Side-chain swaps in a nanobody against Cryptophis nigrescens cystatin

The target is the cystatin domain of cystatin from Cryptophis nigrescens: GGLSPRSVTDPDVREAAEFAVQEYNALSANAYYYKQLRIVEAQSQVVAGAKYYLTMELMKTKCAKTTGKPKVYKEIQNCELPPKAQQEKLTCRFQVWSRPW

The starting nanobody, numbered sequentially rather than by an antibody scheme, is: QVQLVESGGGLVQPGGSLRLSCAASGFTFSDYFMNWVRQPPGKGLEWVSAIDPDGSETYYADSVEGRFTIIRDNDKKMVYLQMTSLKTEDTAVYYCARVRVPILPPDDFAIKPEGQGTQVTVSS

Predicted complex (target, then binder):
């Protein structure tokens, strides 16, 4: 089937977004964590599980990436934002494949 | 313990064909989008192709569309790149790469090779 619009407040959509934020930070070469500001749009597709297409706004935080244990989603979301002049917002599109198990 | 091992490269004349292979181990292969990327001589990484975790959708850079085909075999934990109508511009080291969450459009920071790659040289 085709893509179905999804509410950005659906629990499974929010869980997919959480995973996407963690993966963005793991892959990005940026020295600072980016946190989720909002989900702009969500769609889903039935596959072996569910595939989510998420458009999200992320914001650079004051939390620097260190050589220690990477921050998880809740920790990233607690990071403070820099002063307005240093704020860097990104809009990214993610594909998250969630398996039923 | 994650391993991606590329093979099948070689020297080929323009218009020729090659099939590249990528053997995967040390992770749950069927959870990942698989990609081919390449590094031409003296240049940075260039995205070539991607395939969904179940193989249902495939994606290609404009420069290779219609000439290259990406295939995966989840039972064997293999990904392949069938290349035809090769051009001198296709000369590069080719790497496979796993991506759990693609960021669209793909850009250079989202994909890092984990293997040694396989050399493809297209020369008359």
């Amino acid at each position: 089937g085709g893509l179905s619009p999804r509410s950005v407040t659906d629990p499974d959509v929010r869980e997919a977004a959480e995973f996407a934020v963690q993966e963005y930070n793991a892959l990005s070469a940026n020295a600072y964590y980016y946190k989720q500001l909002r989900i702009v749009e969500a769609q889903s597709q039935v596959v072996a599980g569910a595939k989510y297409y998420l458009t999200m706004e992320l914001m650079k935080t004051k939390c620097a990436k260190t050589t220690g244990k990477p921050k998880v989603y809740k920790e990233i979301q607690n990071c403070e934002l820099p002063p307005k002049a240093q704020q860097e917002k990104l809009t990214c599109r993610f594909q998250v494949w969630s398996r039923p198990w | 313990q994650v391993q991606l091992v590329e093979s099948g490269g070689g020297l080929v004349q323009p218009g020729g064909s090659l099939r590249l292979s990528c053997a995967a181990s040390g992770f749950t292969f069927s959870d990942y989008f698989m990609n081919w990327v390449r590094q031409p001589p003296g240049k940075g990484l260039e995205w070539v192709s991607a395939i969904d975790p179940d193989g249902s959708e495939t994606y290609y850079a404009d420069s290779v569309e219609g000439r290259f085909t990406i295939i995966r075999d989840n039972d064997k934990k293999m990904v392949y790149l069938q290349m035809t109508s090769l051009k001198t511009e296709d000369t590069a080291v080719y790497y496979c790469a796993r991506v759990r969450v693609p960021i669209l459009p793909p850009d250079d920071f989202a994909i890092k090779p984990e293997g040694q790659g396989t050399q493809v040289t297209v020369s008359s």

Every structure and outcome here comes from comparing computed models of the complex, and none has been measured.

The first mutant, F33->Q with R100->M, is predicted to perform worse against the target than the starting design, our initial baseline. In that design, binder F33 lies against target K51, while binder R100 rests on target F19 and E23 and hydrogen-bonds to the backbone of target W97. The mutant cannot be placed reliably, so there are no new contacts to interpret, and neither swap is kept.

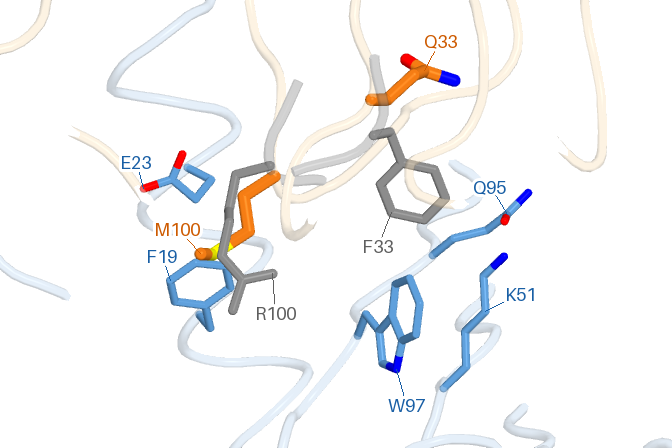
R100->M and F33->Q, with old side chains in gray, new ones in orange, and target F19, E23, K51, Q95 and W97 in blue. Here and below, any dashes link polar atoms that lie close in one sampled model; the discussion ignores those that don't recur across predictions.

With P102->F and L104->F, the nanobody is expected to bind far more tightly than the baseline. Before and after, these positions pair backbone to backbone with a target strand, 102 with Q95 and 104 with R93. Binder F102 leans on Q95 as the proline did, and F104 adds packing against R93. Elsewhere, binder F33 moves from target K51 to Q95, binder Y59 gains a hydrogen bond to that glutamine, and binder V99 meets target L27, although binder R100 loses its bond to target W97. Removing proline may ease strand pairing, and a ring suits arginine's long side chain, but the effects cannot be separated. This becomes the baseline.

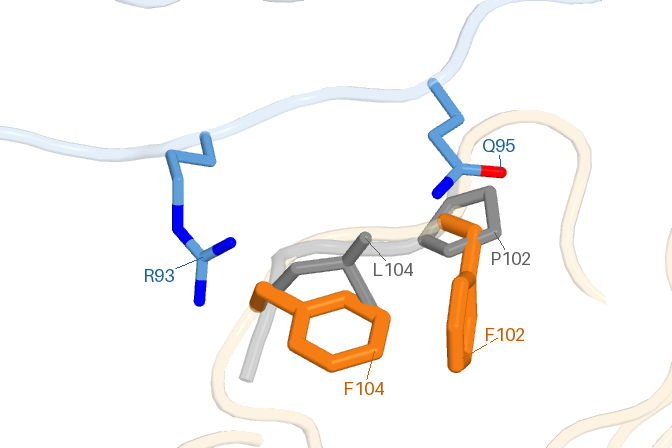
P102->F and L104->F beside target R93 and Q95.

The predicted outcome for E57->D with F104->L is a wash. Binder E57 only grazes target K51 and Y53, whereas the shorter aspartate forms a salt bridge to K51. Leucine at 104 retains both the backbone bond and the packing with target R93. The swaps may offset each other, or both may matter little. The baseline stands.

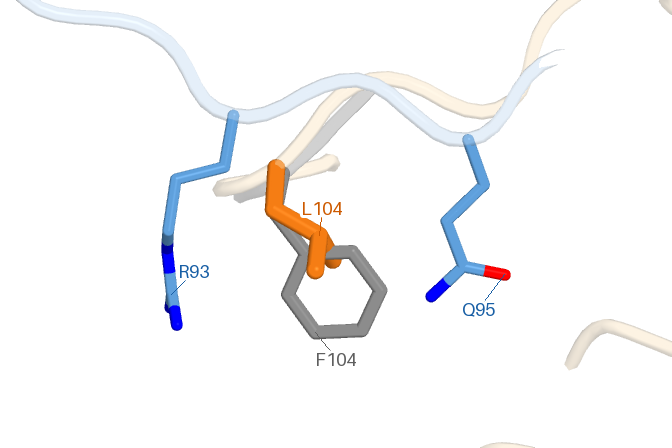
F104->L with target R93 and Q95.

Pairing D52->N with V101->L is computed to be strongly destabilizing for binding. Binder D52 forms a salt bridge with target K51 and sits against target W97. The neutral asparagine hardly reaches either, and binder Y59 also loses its hydrogen bond to K51, though binder E57 gains one to target Y53. Leucine at 101 touches the same target residues as valine: F19, A20, E23, F94 and V96. That casts suspicion on the lost charge, without excluding crowding by leucine. Both swaps are dropped.

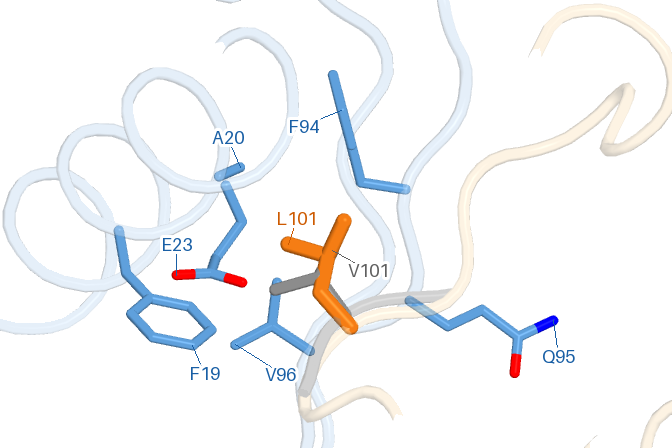
V101->L among target F19, A20, E23, F94 and V96.

Comparing E57->D plus F102->L with the baseline, the predicted advantage goes to the mutant. Binder D57 again makes the salt bridge to target K51 that glutamate lacks, and binder L102 preserves the backbone bond and packing with target Q95. Another carboxylate on the lysine is a plausible benefit, though it brought no net gain alongside F104->L, so the leucine at 102 may contribute too. Both swaps carry forward.

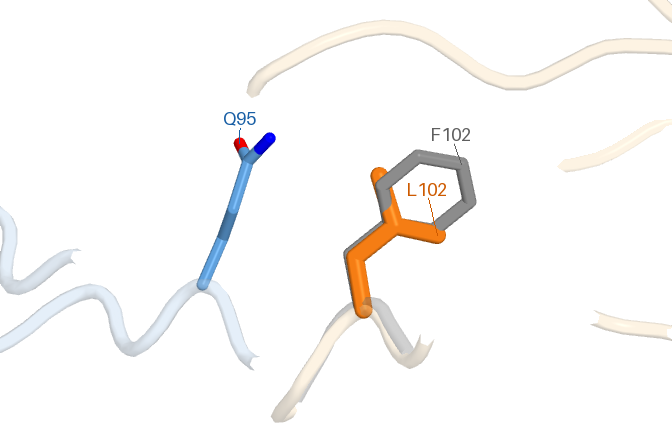
F102->L next to target Q95.

Under D31->E and I103->F, the modelled interface becomes weaker. Binder D31 packs and pairs its charge with target R99, but here the glutamate finds no lasting partner. Phenylalanine at 103 keeps isoleucine's contacts with target Y24 and F94 and extends to target L27. Either the lost salt bridge outweighs that extra packing, or perhaps the ring fits poorly between helix and strand. We keep the baseline.

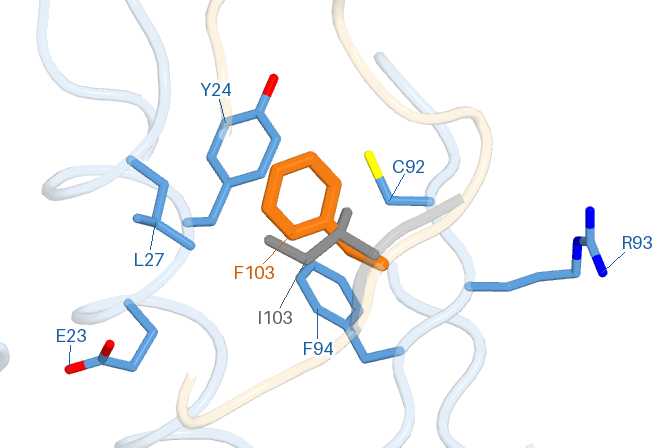
I103->F among target Y24, L27, C92 and F94.

The D31->Y, D108->M mutant is predicted to perform on par with the baseline. Tyrosine still lies against target R99 but gives up the salt bridge, while methionine reaches target L90 from a position that had no stable contact. This may be an even trade of charge pairing for hydrophobic contact, and it is not adopted.

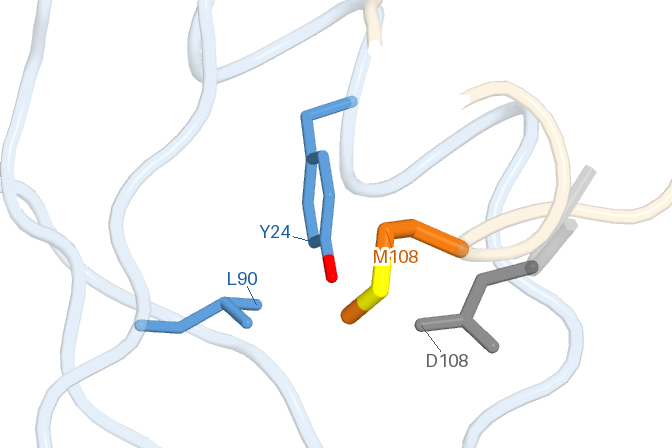
D108->M with target Y24 and L90.

With D52->N and L102->F, binding is expected to be much looser. Binder N52 stays against target W97, but the salt bridge to target K51 goes, as do binder Y59's bond to K51 and its packing on target Q95. Phenylalanine at 102 keeps only the backbone bond to Q95. Since an earlier baseline accommodated that ring, the disruption around the lysine seems the likelier cause. Neither swap stays.

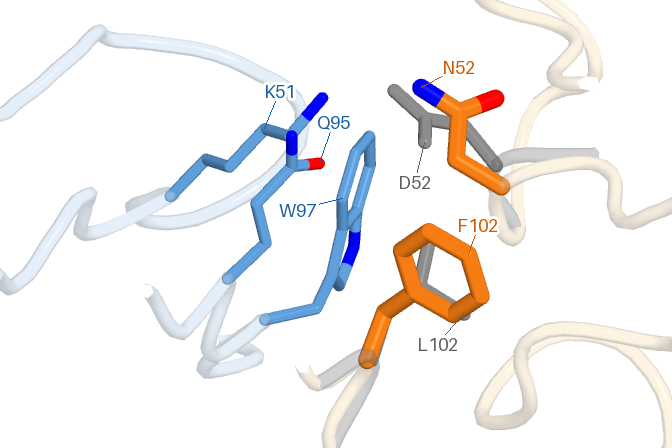
L102->F and D52->N with target K51, Q95 and W97.

For V101->M with I111->M, the computed result is neither gain nor loss. Methionine at 101 keeps valine's contacts except with target F19, and position 111 has no persistent contact either way. Binder D31 exchanges its salt bridge to target R99 for contacts with target P100 and W101. The site around binder 101 apparently tolerates a longer, flexible side chain, but the baseline is unchanged.

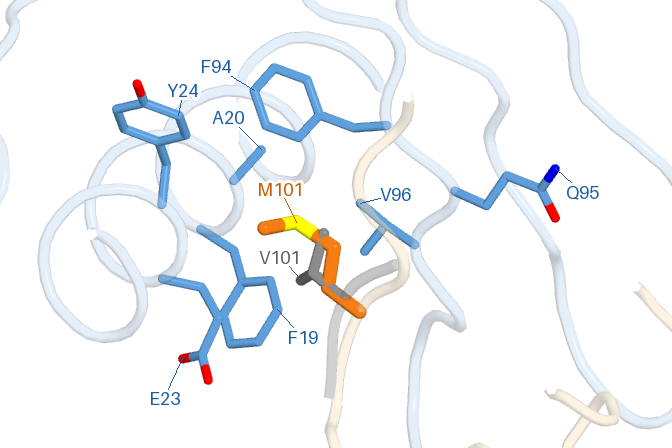
V101->M among target F19, A20, E23, F94 and V96.

Together, P53->Y and F104->D are predicted to destabilize binding severely. Tyrosine keeps proline's contact with target W97 and adds target V47 and K51, yet binder F33, D52 and D54 all come away from W97. Aspartate at 104 holds the backbone bond to target R93 but loses the packing, with no salt bridge in return. The bulky tyrosine may disturb the cluster around the tryptophan, and the arginine seems better served by a nonpolar neighbor. Both are discarded.

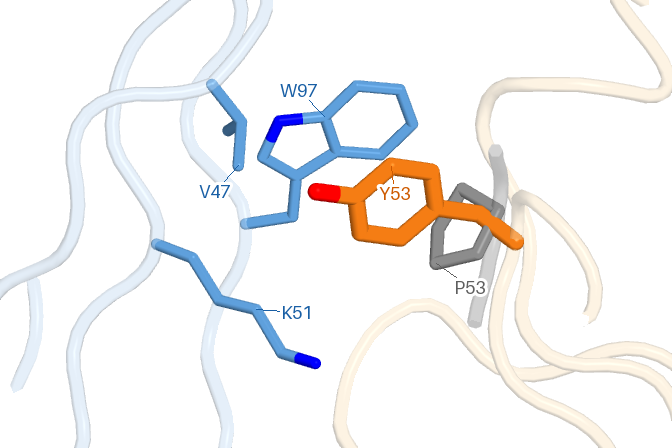
P53->Y with target V47, K51 and W97.

Between R100->M plus I103->D and the baseline, the modelled advantage lies heavily with the baseline, which we retain. Methionine keeps arginine's contact with target F19 but not E23. Aspartate at 103 still touches target F94 and hydrogen-bonds to the backbone of target R93, but it leaves target Y24, and binder F104 no longer packs against R93. Placing a carboxylate among aromatic rings probably costs more than a hydrogen bond repays, though the swap at 100 may share the blame.

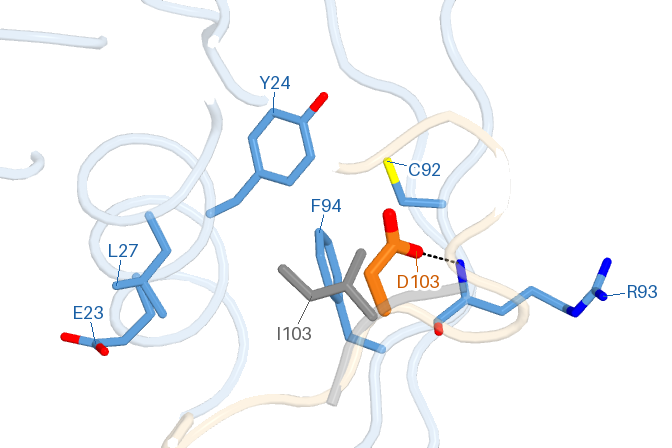
I103->D among target Y24, C92, R93 and F94.

Under D52->N and V101->P, the interface is predicted to become far weaker. No trustworthy arrangement of the complex emerges, so any explanation rests on the old contacts. Asparagine removes a charge facing target K51, and proline could distort the binder loop just before it pairs with the target strand. The baseline holds.

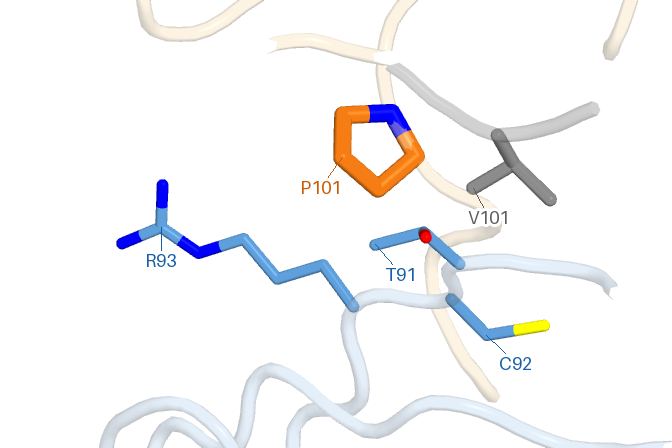
V101->P, with the old binder laid onto the new pose, near target T91, C92 and R93.

The D52->N, F104->L mutant is computed to perform worse than the baseline. Binder N52 again touches target W97 without a salt bridge to K51, and binder Y59 loses its bond to that lysine and its packing on target Q95. Leucine keeps only the backbone bond to target R93. Both sites give something up, so both may contribute, and the pair is set aside.

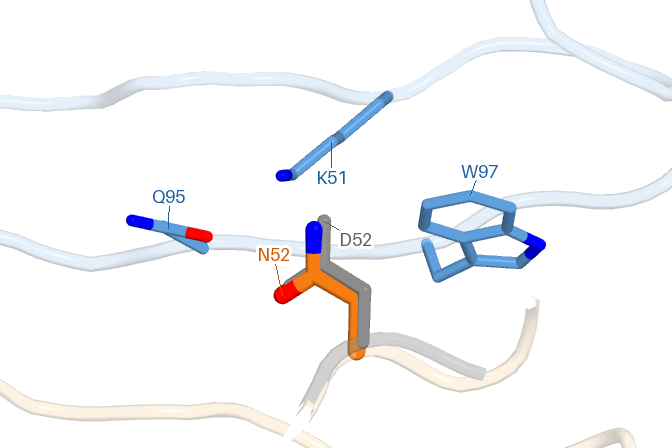
D52->N with target K51, Q95 and W97.

With D31->Q and R100->K, expected binding is about level with the baseline. Glutamine rests on target R99 without the salt bridge, and lysine keeps target F19 but loses E23. Meanwhile binder S30 hydrogen-bonds to target R99, and binder F109 and A110 pick up target A29 and L27, respectively, which may compensate. Nothing is carried forward.

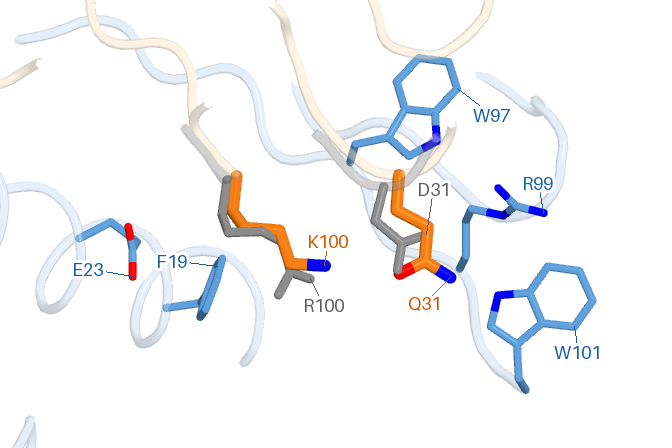
R100->K and D31->Q with target F19, E23, W97, R99 and W101.

The predicted outcome for S30->E with F33->T is a large loss. Binder S30 has no regular partner in the baseline, and glutamate merely brushes target R99. Binder F33, however, lies across target Q95 and W97, and threonine holds neither. Losing the ring's coverage of that strand is the natural explanation, although it is not tested alone. The baseline remains.

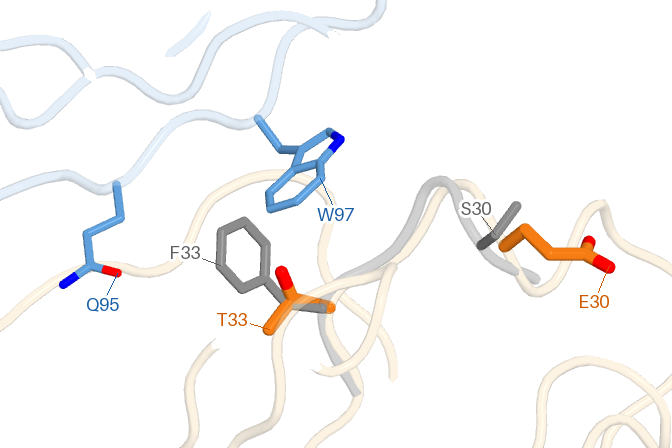
F33->T and S30->E with target Q95 and W97.

Combining D31->E with D108->N is computed to be slightly stabilizing for binding. Here glutamate preserves aspartate's packing and salt bridge with target R99, unlike its behavior alongside I103->F. Binder D108 had no settled contact, and asparagine only skims target S28 and A29. The contacts do not really explain this small gain, but the mutant becomes the baseline.

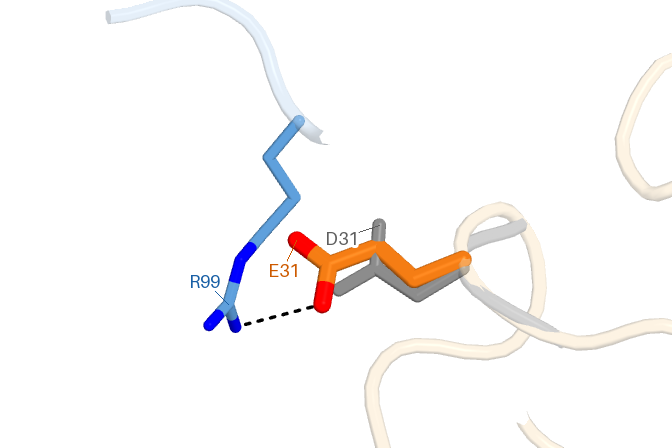
D31->E beside target R99.

Setting L102->P plus F104->L against the baseline gives the baseline a wide predicted advantage. These swaps restore the starting residues opposite target Q95 and R93, and the mutant has no dependable docking position to inspect. Proline lacks a backbone NH and restricts the chain, so it may suit strand pairing poorly, although the starting design did pair here. Binder L102 and F104 stay.

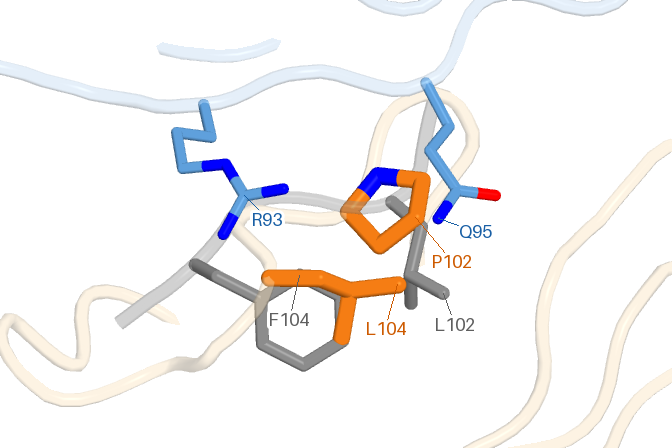
F104->L and L102->P with target R93 and Q95.

Under R100->K and F104->A, the modelled interface weakens greatly. Lysine again keeps target F19 and loses E23, while removing binder R100's close approach to the like-charged target R99. Alanine still bonds to and touches target R93, but binder V101 slips off target A20 and binder I103 off target C92. Because lysine was tolerated in another pairing, the much smaller side chain at 104 is the likelier culprit, perhaps by supporting the loop less well. Neither is kept.

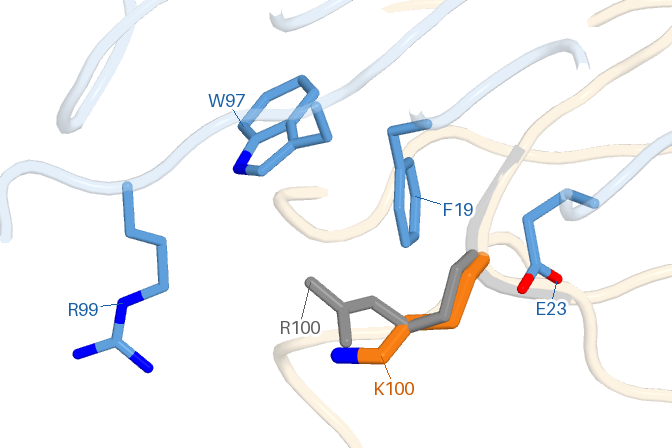
R100->K with target F19, E23, W97 and R99.

The E31->D, D52->N mutant is predicted to perform worse than the baseline. Aspartate at 31 maintains the salt bridge to target R99, though not the packing. Binder N52 stays on target W97 and hydrogen-bonds to target K51 in place of the salt bridge, and binder F109 loses target L27. A neutral hydrogen bond appears to be an incomplete substitute for the charge pair, though the swap at 31 may also cost something. The baseline stands.

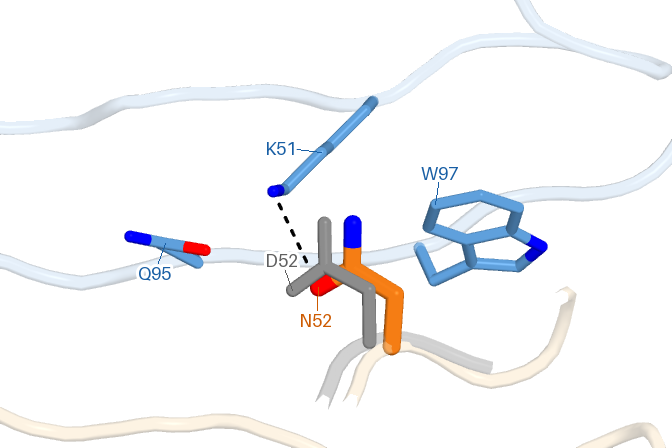
D52->N beside target K51, Q95 and W97.

The best design overall carries D31->E, E57->D, P102->L, L104->F and D108->N, and is predicted to bind far better than the start: QVQLVESGGGLVQPGGSLRLSCAASGFTFSEYFMNWVRQPPGKGLEWVSAIDPDGSDTYYADSVEGRFTIIRDNDKKMVYLQMTSLKTEDTAVYYCARVRVLIFPPDNFAIKPEGQGTQVTVSS

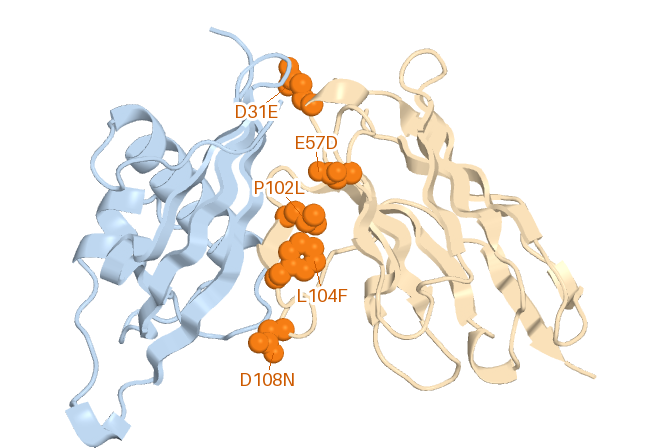
The whole final complex, with the target in pale blue, the binder in pale orange and side chains that differ from the start as orange spheres.

Against this target, the predictions favor a binder loop whose positions 102 and 104 pair with the backbone of target Q95 and R93. Leucine or phenylalanine suits 102, and a large hydrophobe suits 104, preferably phenylalanine. Binder 101 and 103 reach between the target's helix and strand, where valine and isoleucine serve well and methionine is tolerated at 101. Binder R100 and F109 cover more of the helix.

The predictions also favor negative charge around target K51, supplied by binder D52 and D57 and supported by a hydrogen bond from binder Y59. Next to these, binder F33, P53 and D54 pack around target W97. An acid at binder 31 can pair with target R99, but that bridge appears replaceable.

The clearest thing to avoid is neutralizing binder D52, since every mutant with asparagine there is predicted to bind less well. With less certainty, because the swaps came in pairs, the models also disfavor a polar replacement for binder F33, a bulky ring at 53 or 103, methionine at 100, proline at 101 or 102, aspartate at 103 or 104, and alanine at 104.